Client: The target is acylphosphatase from Caldilineae: MSQDATQSPGTSNDARLEARIYGRVQGVGFRYFVLEQAQTLRLTGTVRNVYFPRRMVEVVAEGPRPQLEQFLRALHRGPSMARVEQVDVQWSAARNEFSSFRIV

The starting nanobody, numbered sequentially along its chain, is: QVQLQESGGGLVQAGGSLRLSCAASAADLSLYTAGWYRQAPGKERAAAAAASPSGFTWAADSVKGRFTISRDNAKNTVYLQMNSLKPEDTAVYYCAAQRSSDPGKLYWGQGTQVTVSS

Computed backbone of the complex, before any changes:
Amino acid sequence: MSQDATQSPGTSNDARLEARIYGRVQGVGFRYFVLEQAQTLRLTGTVRNVYFPRRMVEVVAEGPRPQLEQFLRALHRGPSMARVEQVDVQWSAARNEFSSFRIV
Amino acid sequence: QVQLQESGGGLVQAGGSLRLSCAASAADLSLYTAGWYRQAPGKERAAAAAASPSGFTWAADSVKGRFTISRDNAKNTVYLQMNSLKPEDTAVYYCAAQRSSDPGKLYWGQGTQVTVSS
Repeated sequence: MSQDATQSPGTSNDARLEARIYGRVQGVGFRYFVLEQAQTLRLTGTVRNVYFPRRMVEVVAEGPRPQLEQFLRALHRGPSMARVEQVDVQWSAARNEFSSFRIV
Repeated sequence: QVQLQESGGGLVQAGGSLRLSCAASAADLSLYTAGWYRQAPGKERAAAAAASPSGFTWAADSVKGRFTISRDNAKNTVYLQMNSLKPEDTAVYYCAAQRSSDPGKLYWGQGTQVTVSS
């Protein structure tokens, strides 16, 4: 998949991945792991802890679909100290909302 | 610091609908996870629905499909649309908000009574 989503024949656009990650995923370096993966894959977006009503890590990422799919595989794995039990995923077209990837 | 004001509670017959509103002041609610807890007579306060800043929503199994949470960031307000109400939904409903940067601080509204008659 091309990094140049606006130039592909058949109108290829960047995608948006929204993920909710449950399990032993807070206090184990998960957000830093996510940041490093996103920077390596040149994705934009955010990662944050959510504490109520249930603890989870919330990720929003935008970029080319193949890189987002690699990123999603990394989210299912997590850092060595994590235990990822469930990843809820929602895909959509990119909104071009972000200029970098940040922990928030 | 964050002030939360609920409205929209009242008396309704079973099968009916209500829409609760929670308006925030003194803070930008778009930066918060916001949601609704409820406390039925003799029971502990329990989460009913929540919405993250990114727009992810959650609802408890007992209300899934009947309650829908939404937010309007321009009005600094979160809503709970309650449909197909049942007598067991009778409770005081509390708006709650928490920011990711402040995990030890959960802000509460004062509550609004919802009574569902059979």

Consultant: Every structure and outcome here comes from a computed prediction, with nothing measured at the bench.

Client: What happens with alanine in place of the binder's Ser54, a CDR2 residue that hydrogen-bonds to the target's Glu58?

Consultant: It scores level with the starting design, which remains the current lead. Ala54 rests against Glu58 and hydrogen-bonds to it through the backbone, while the binder's Thr33 picks up the target's Val50. The serine hydroxyl seems dispensable.

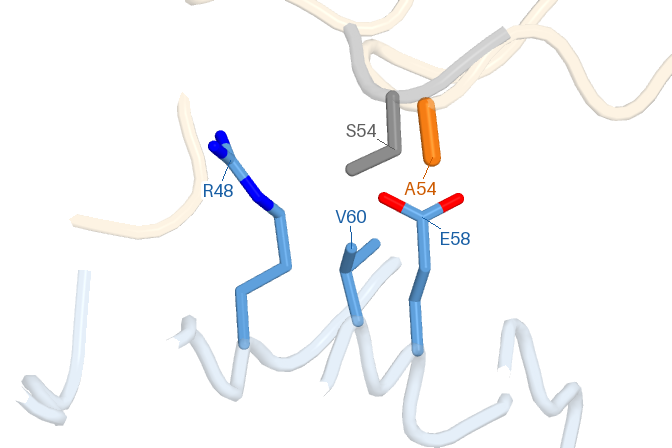
Alanine in place of Ser54, with the old side chain gray, the new one orange, and the target's Arg48, Glu58 and Val60 blue. Here and below, any dashes link polar atoms that lie close in one sampled model; the description keeps to bonds found in a majority of the models.

Client: Ala50, also in CDR2, lies against the target's Pro53. What about serine in place of Ala50?

Consultant: The prediction hardly moves, so alanine stays. Ser50 leans on the target's Phe52 instead, apparently an even trade for a similarly small residue.

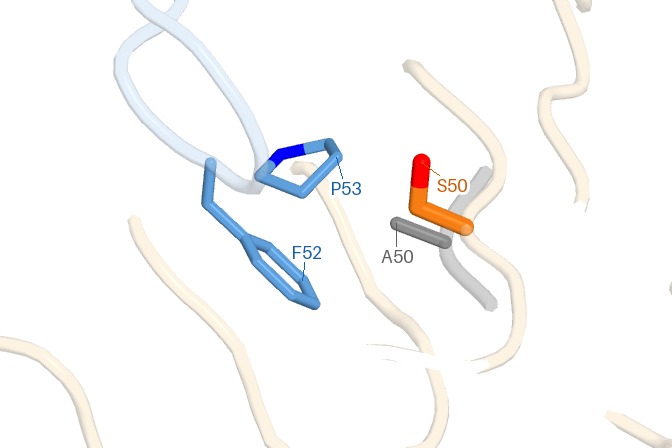
Serine in place of Ala50, beside the target's Phe52 and Pro53.

Client: And asparagine in place of Gly104, a CDR3 residue with no stable target contact?

Consultant: There is neither a predicted gain nor a loss, and the change is set aside. Asn104 also makes no lasting contact, which may explain the tolerance.

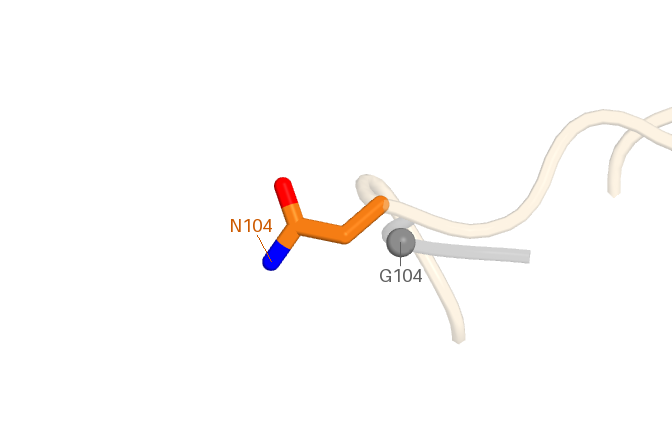
Asparagine in place of Gly104, with no target residue near enough to draw.

Client: How does tryptophan in place of Ala50 fare, at that contact with the target's Pro53?

Consultant: It scores far below the current lead. No reliable binding arrangement emerges. Since alanine and serine both fit, the large indole ring probably crowds the target's loop.

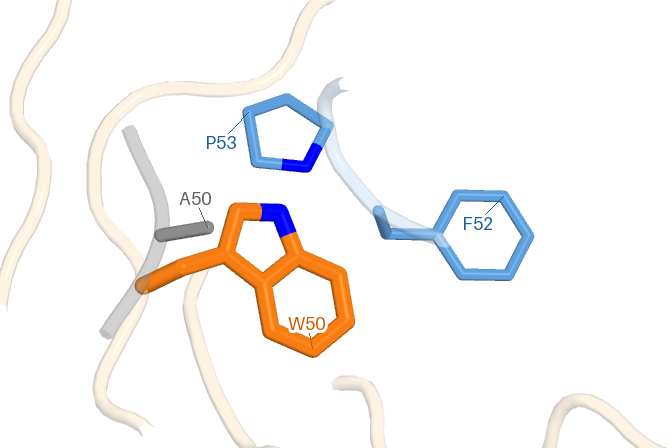
Tryptophan in place of Ala50, with the target's Phe52 and Pro53.

Client: The binder's Ser52 in CDR2 hydrogen-bonds to the target's Glu58. What does threonine in place of Ser52 do?

Consultant: That is a predicted gain, and the design becomes the current lead. Thr52 keeps the hydrogen bond and also nestles against the target's Val50 and Glu58. Its extra methyl group likely adds packing while the hydroxyl still serves the carboxylate.

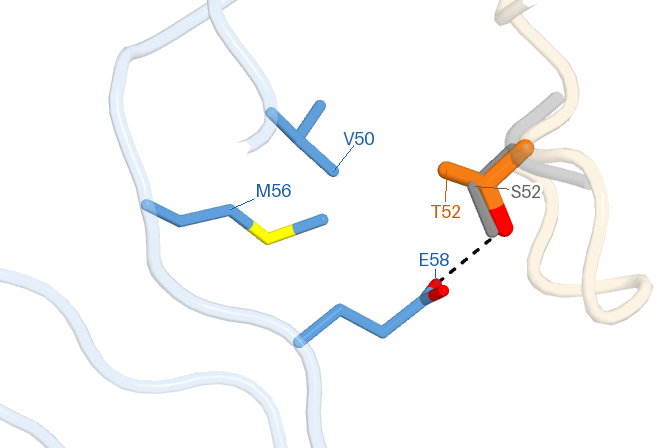
Threonine in place of Ser52, among the target's Val50, Met56 and Glu58.

Client: With Thr52 carried forward, what about aspartate in place of Ser54, the other hydrogen-bond partner of the target's Glu58?

Consultant: The predicted loss is large, and the binder's placement becomes uncertain. Alanine was tolerated, so the missing hydroxyl is an unlikely cause. More plausibly, the new negative charge repels Glu58.

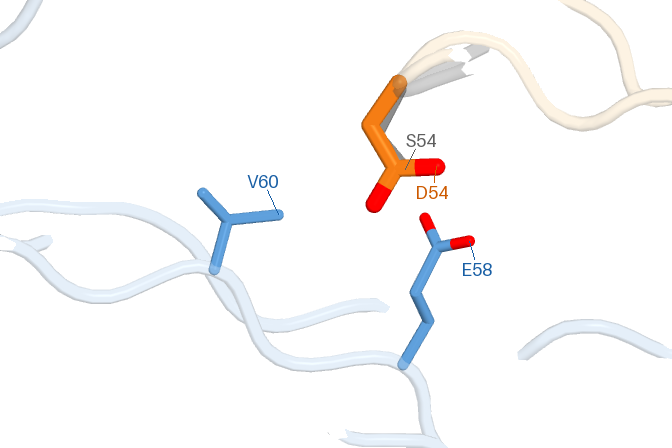
Aspartate in place of Ser54, overlaid on the earlier pose near the target's Glu58 and Val60.

Client: In the current lead, Ser100 of CDR3 makes a backbone hydrogen bond to the target's Tyr51. How about methionine in place of Ser100?

Consultant: This design falls far below the current lead. It finds no convincing position on the target. Methionine could offer the same backbone bond, so I suspect its longer side chain lacks room.

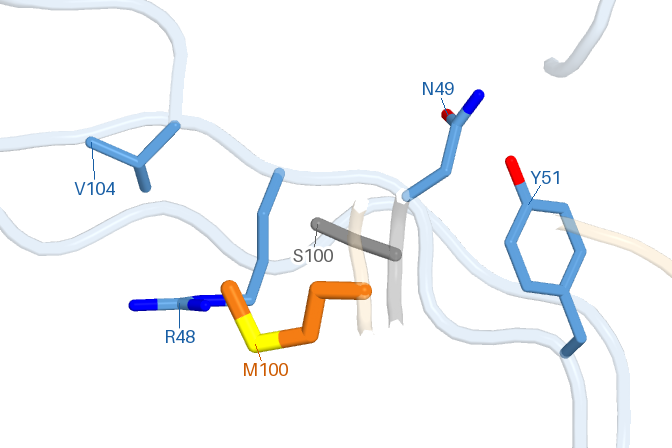
Methionine in place of Ser100, overlaid on the earlier pose with the target's Arg48, Asn49, Tyr51 and Val104.

Client: Ala97 in CDR3 only grazes the target's Phe52. What comes of lysine in place of Ala97?

Consultant: A predicted loss follows. Lys97 holds no steady target contact, and the binder's Thr52 loses the target's Val50. A long, charged residue at the base of CDR3 may shift how the binder sits.

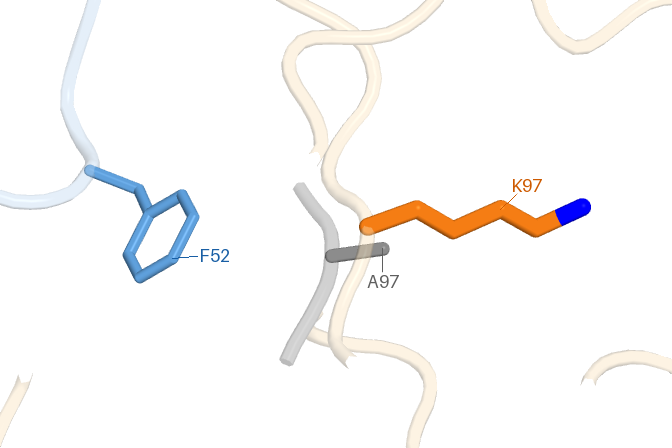
Lysine in place of Ala97, near the target's Phe52.

Client: Gly35 in CDR1 also just brushes the target's Phe52. And methionine in place of Gly35?

Consultant: It brings a large predicted loss. The complex has no dependable pose. Having no side chain, glycine probably leaves space for the Phe52 ring that methionine would fill.

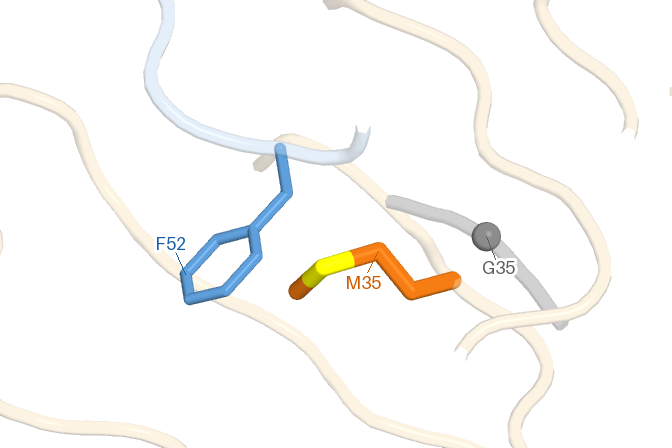
Methionine in place of Gly35, next to the target's Phe52.

Client: What about arginine in place of Ser100, at the backbone bond to the target's Tyr51?

Consultant: Arginine scores far below the current lead. Again the binder has no trustworthy placement. Both a neutral and a charged long side chain fare poorly, which suggests size is the trouble, though the target's nearby Arg48 might add repulsion.

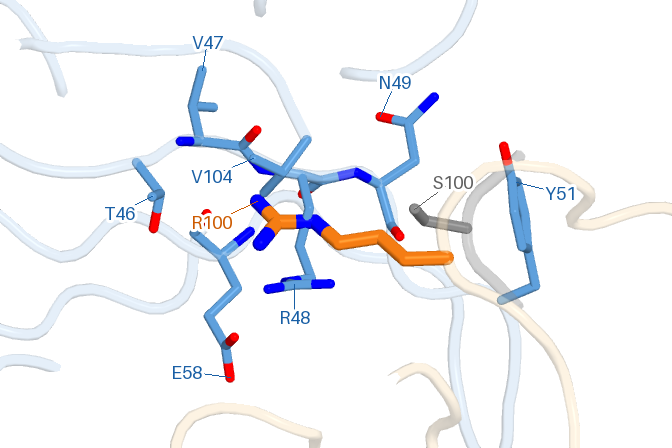
Arginine in place of Ser100, overlaid on the earlier pose with target residues including Arg48, Asn49, Tyr51 and Val104.

Client: Gln98 in CDR3 lies against the target's Tyr51 and Phe52. How does threonine in place of Gln98 compare?

Consultant: It comes out below the current lead. Thr98 only skims the two rings, so glutamine's longer reach appears to matter.

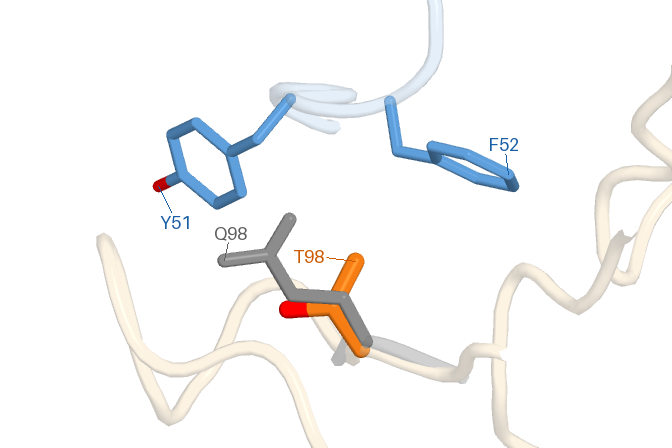
Threonine in place of Gln98, with the target's Tyr51 and Phe52.

Client: The binder's Thr52 contacts the target's Val50 and hydrogen-bonds to Glu58. What happens with methionine in place of Thr52?

Consultant: The result is a predicted loss, so threonine stays. Met52 touches the target's Val50 and Met56 but gives up Glu58, and the binder's Phe56 loses its contact with Met56. Hydrophobic packing alone seems a poor substitute for the hydroxyl that serine and threonine share.

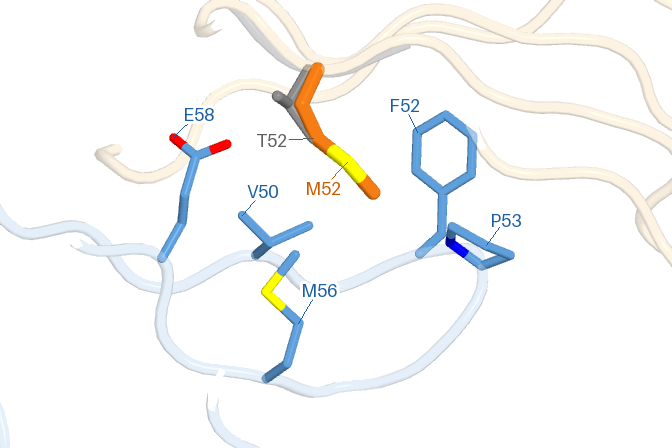
Methionine in place of Thr52, with target residues including Val50, Met56 and Glu58.

Client: And histidine in place of Phe56, the CDR2 ring that sits against the target's Arg20 and Met56?

Consultant: The two score about alike, and phenylalanine is retained. His56 stays against Arg20 and hydrogen-bonds to it but no longer contacts Met56. The new polar bond may offset the lost packing.

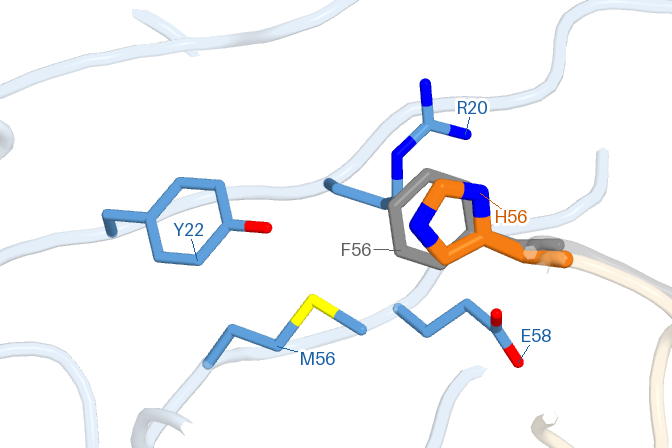
Histidine in place of Phe56, near the target's Arg20, Tyr22, Met56 and Glu58.

Client: Ser101 in CDR3 has no stable target contact. What does threonine in place of Ser101 give?

Consultant: It scores above the current lead and takes over, with Thr52 still present. Thr101 has no steady contact either, so the contacts don't explain the gain. Its branched side chain might restrain the loop, but that is a guess.

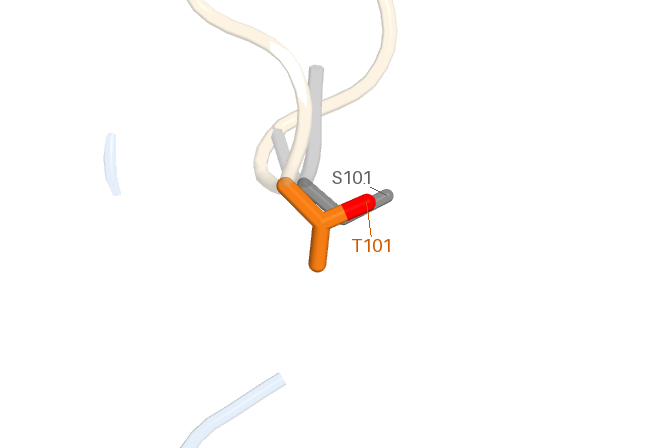
Threonine in place of Ser101, with no target residue close enough to show.

Client: Next is valine in place of the binder's Pro103, which in CDR3 rests on the target's Tyr51.

Consultant: This one is a predicted loss. Val103 still meets Tyr51, while the target's Phe52 gains contact with the binder's Ala50 and loses it with Ala96. Proline's rigid ring may help hold CDR3 in shape around these aromatic residues.

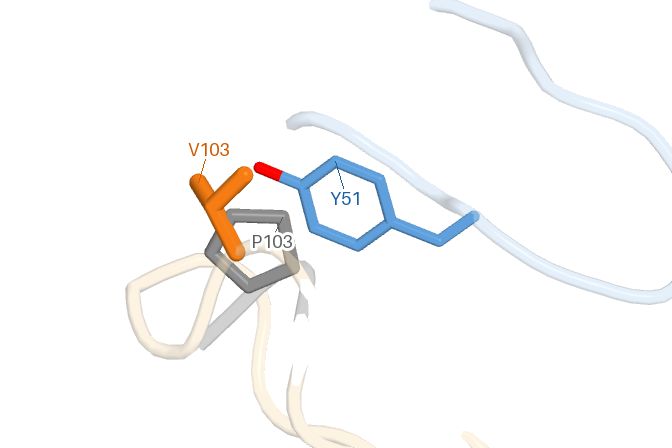
Valine in place of Pro103, beside the target's Tyr51.

Client: With Thr52 and Thr101 both present, what about serine in place of Ala50, which still lies against the target's Pro53?

Consultant: This time it yields a predicted gain and becomes the current lead. Ser50 only lightly touches the target's Pro53, but the binder's framework Ala47 now meets that proline, and Ser54 gains a hydrogen bond to the target's Arg48. The benefit may come from a subtle repositioning. The same change was neutral earlier, so its value seems to depend on the surrounding sequence.

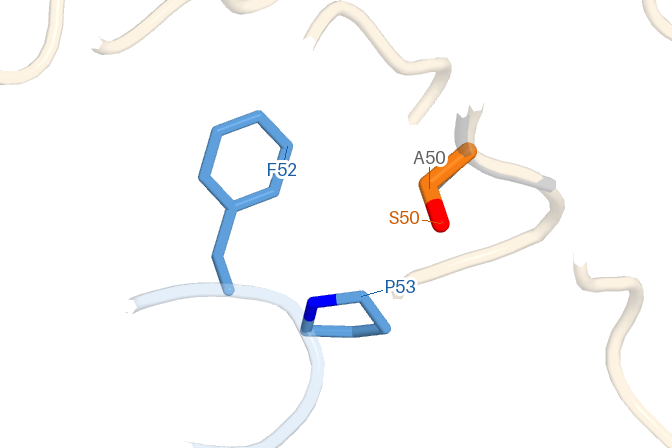
Serine in place of Ala50, shown with the target's Phe52 and Pro53.

Client: Which design is best overall?

Consultant: The one carrying Ser50, Thr52 and Thr101, which scores far above the start and has a confidently predicted interface: QVQLQESGGGLVQAGGSLRLSCAASAADLSLYTAGWYRQAPGKERAAAASATPSGFTWAADSVKGRFTISRDNAKNTVYLQMNSLKPEDTAVYYCAAQRSTDPGKLYWGQGTQVTVSS

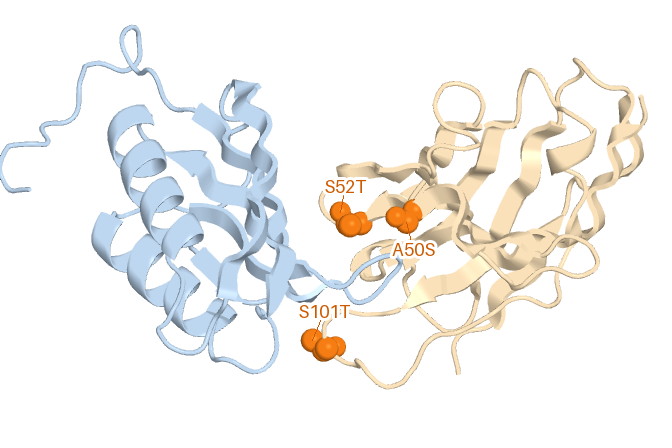
The final complex, with the target pale blue, the binder pale orange, and side chains that differ from the start as orange spheres.

Client: What does this target want from a binder?

Consultant: The predictions favor a close fit around the target's loop of Tyr51, Phe52 and Pro53. The binder's Thr33, Tyr37, Ala96, Gln98 and Leu106 surround Phe52, its Gln98 and Pro103 meet Tyr51, and its Ala47 and Trp58 cover Pro53. They favor keeping glutamine's reach at binder position 98 and proline at 103, with small residues at 35, 50, 97 and 100. Ser100 ends up hydrogen-bonded to the target's Tyr51 and to the backbone of its Val104.

On the target's strands, Val50 and Glu58 are best served by threonine at binder position 52, which combines a methyl with a hydroxyl. Position 54 suits a small, uncharged residue, with serine able to bond to both Arg48 and Glu58. At 56, either phenylalanine or histidine can lie against the target's Arg20. Threonine is favored at 101, for unclear reasons.

The predictions argue against bulk at the binder's small positions, a negative charge facing the target's Glu58, and trading the hydroxyl at binder position 52 for a purely hydrophobic side chain.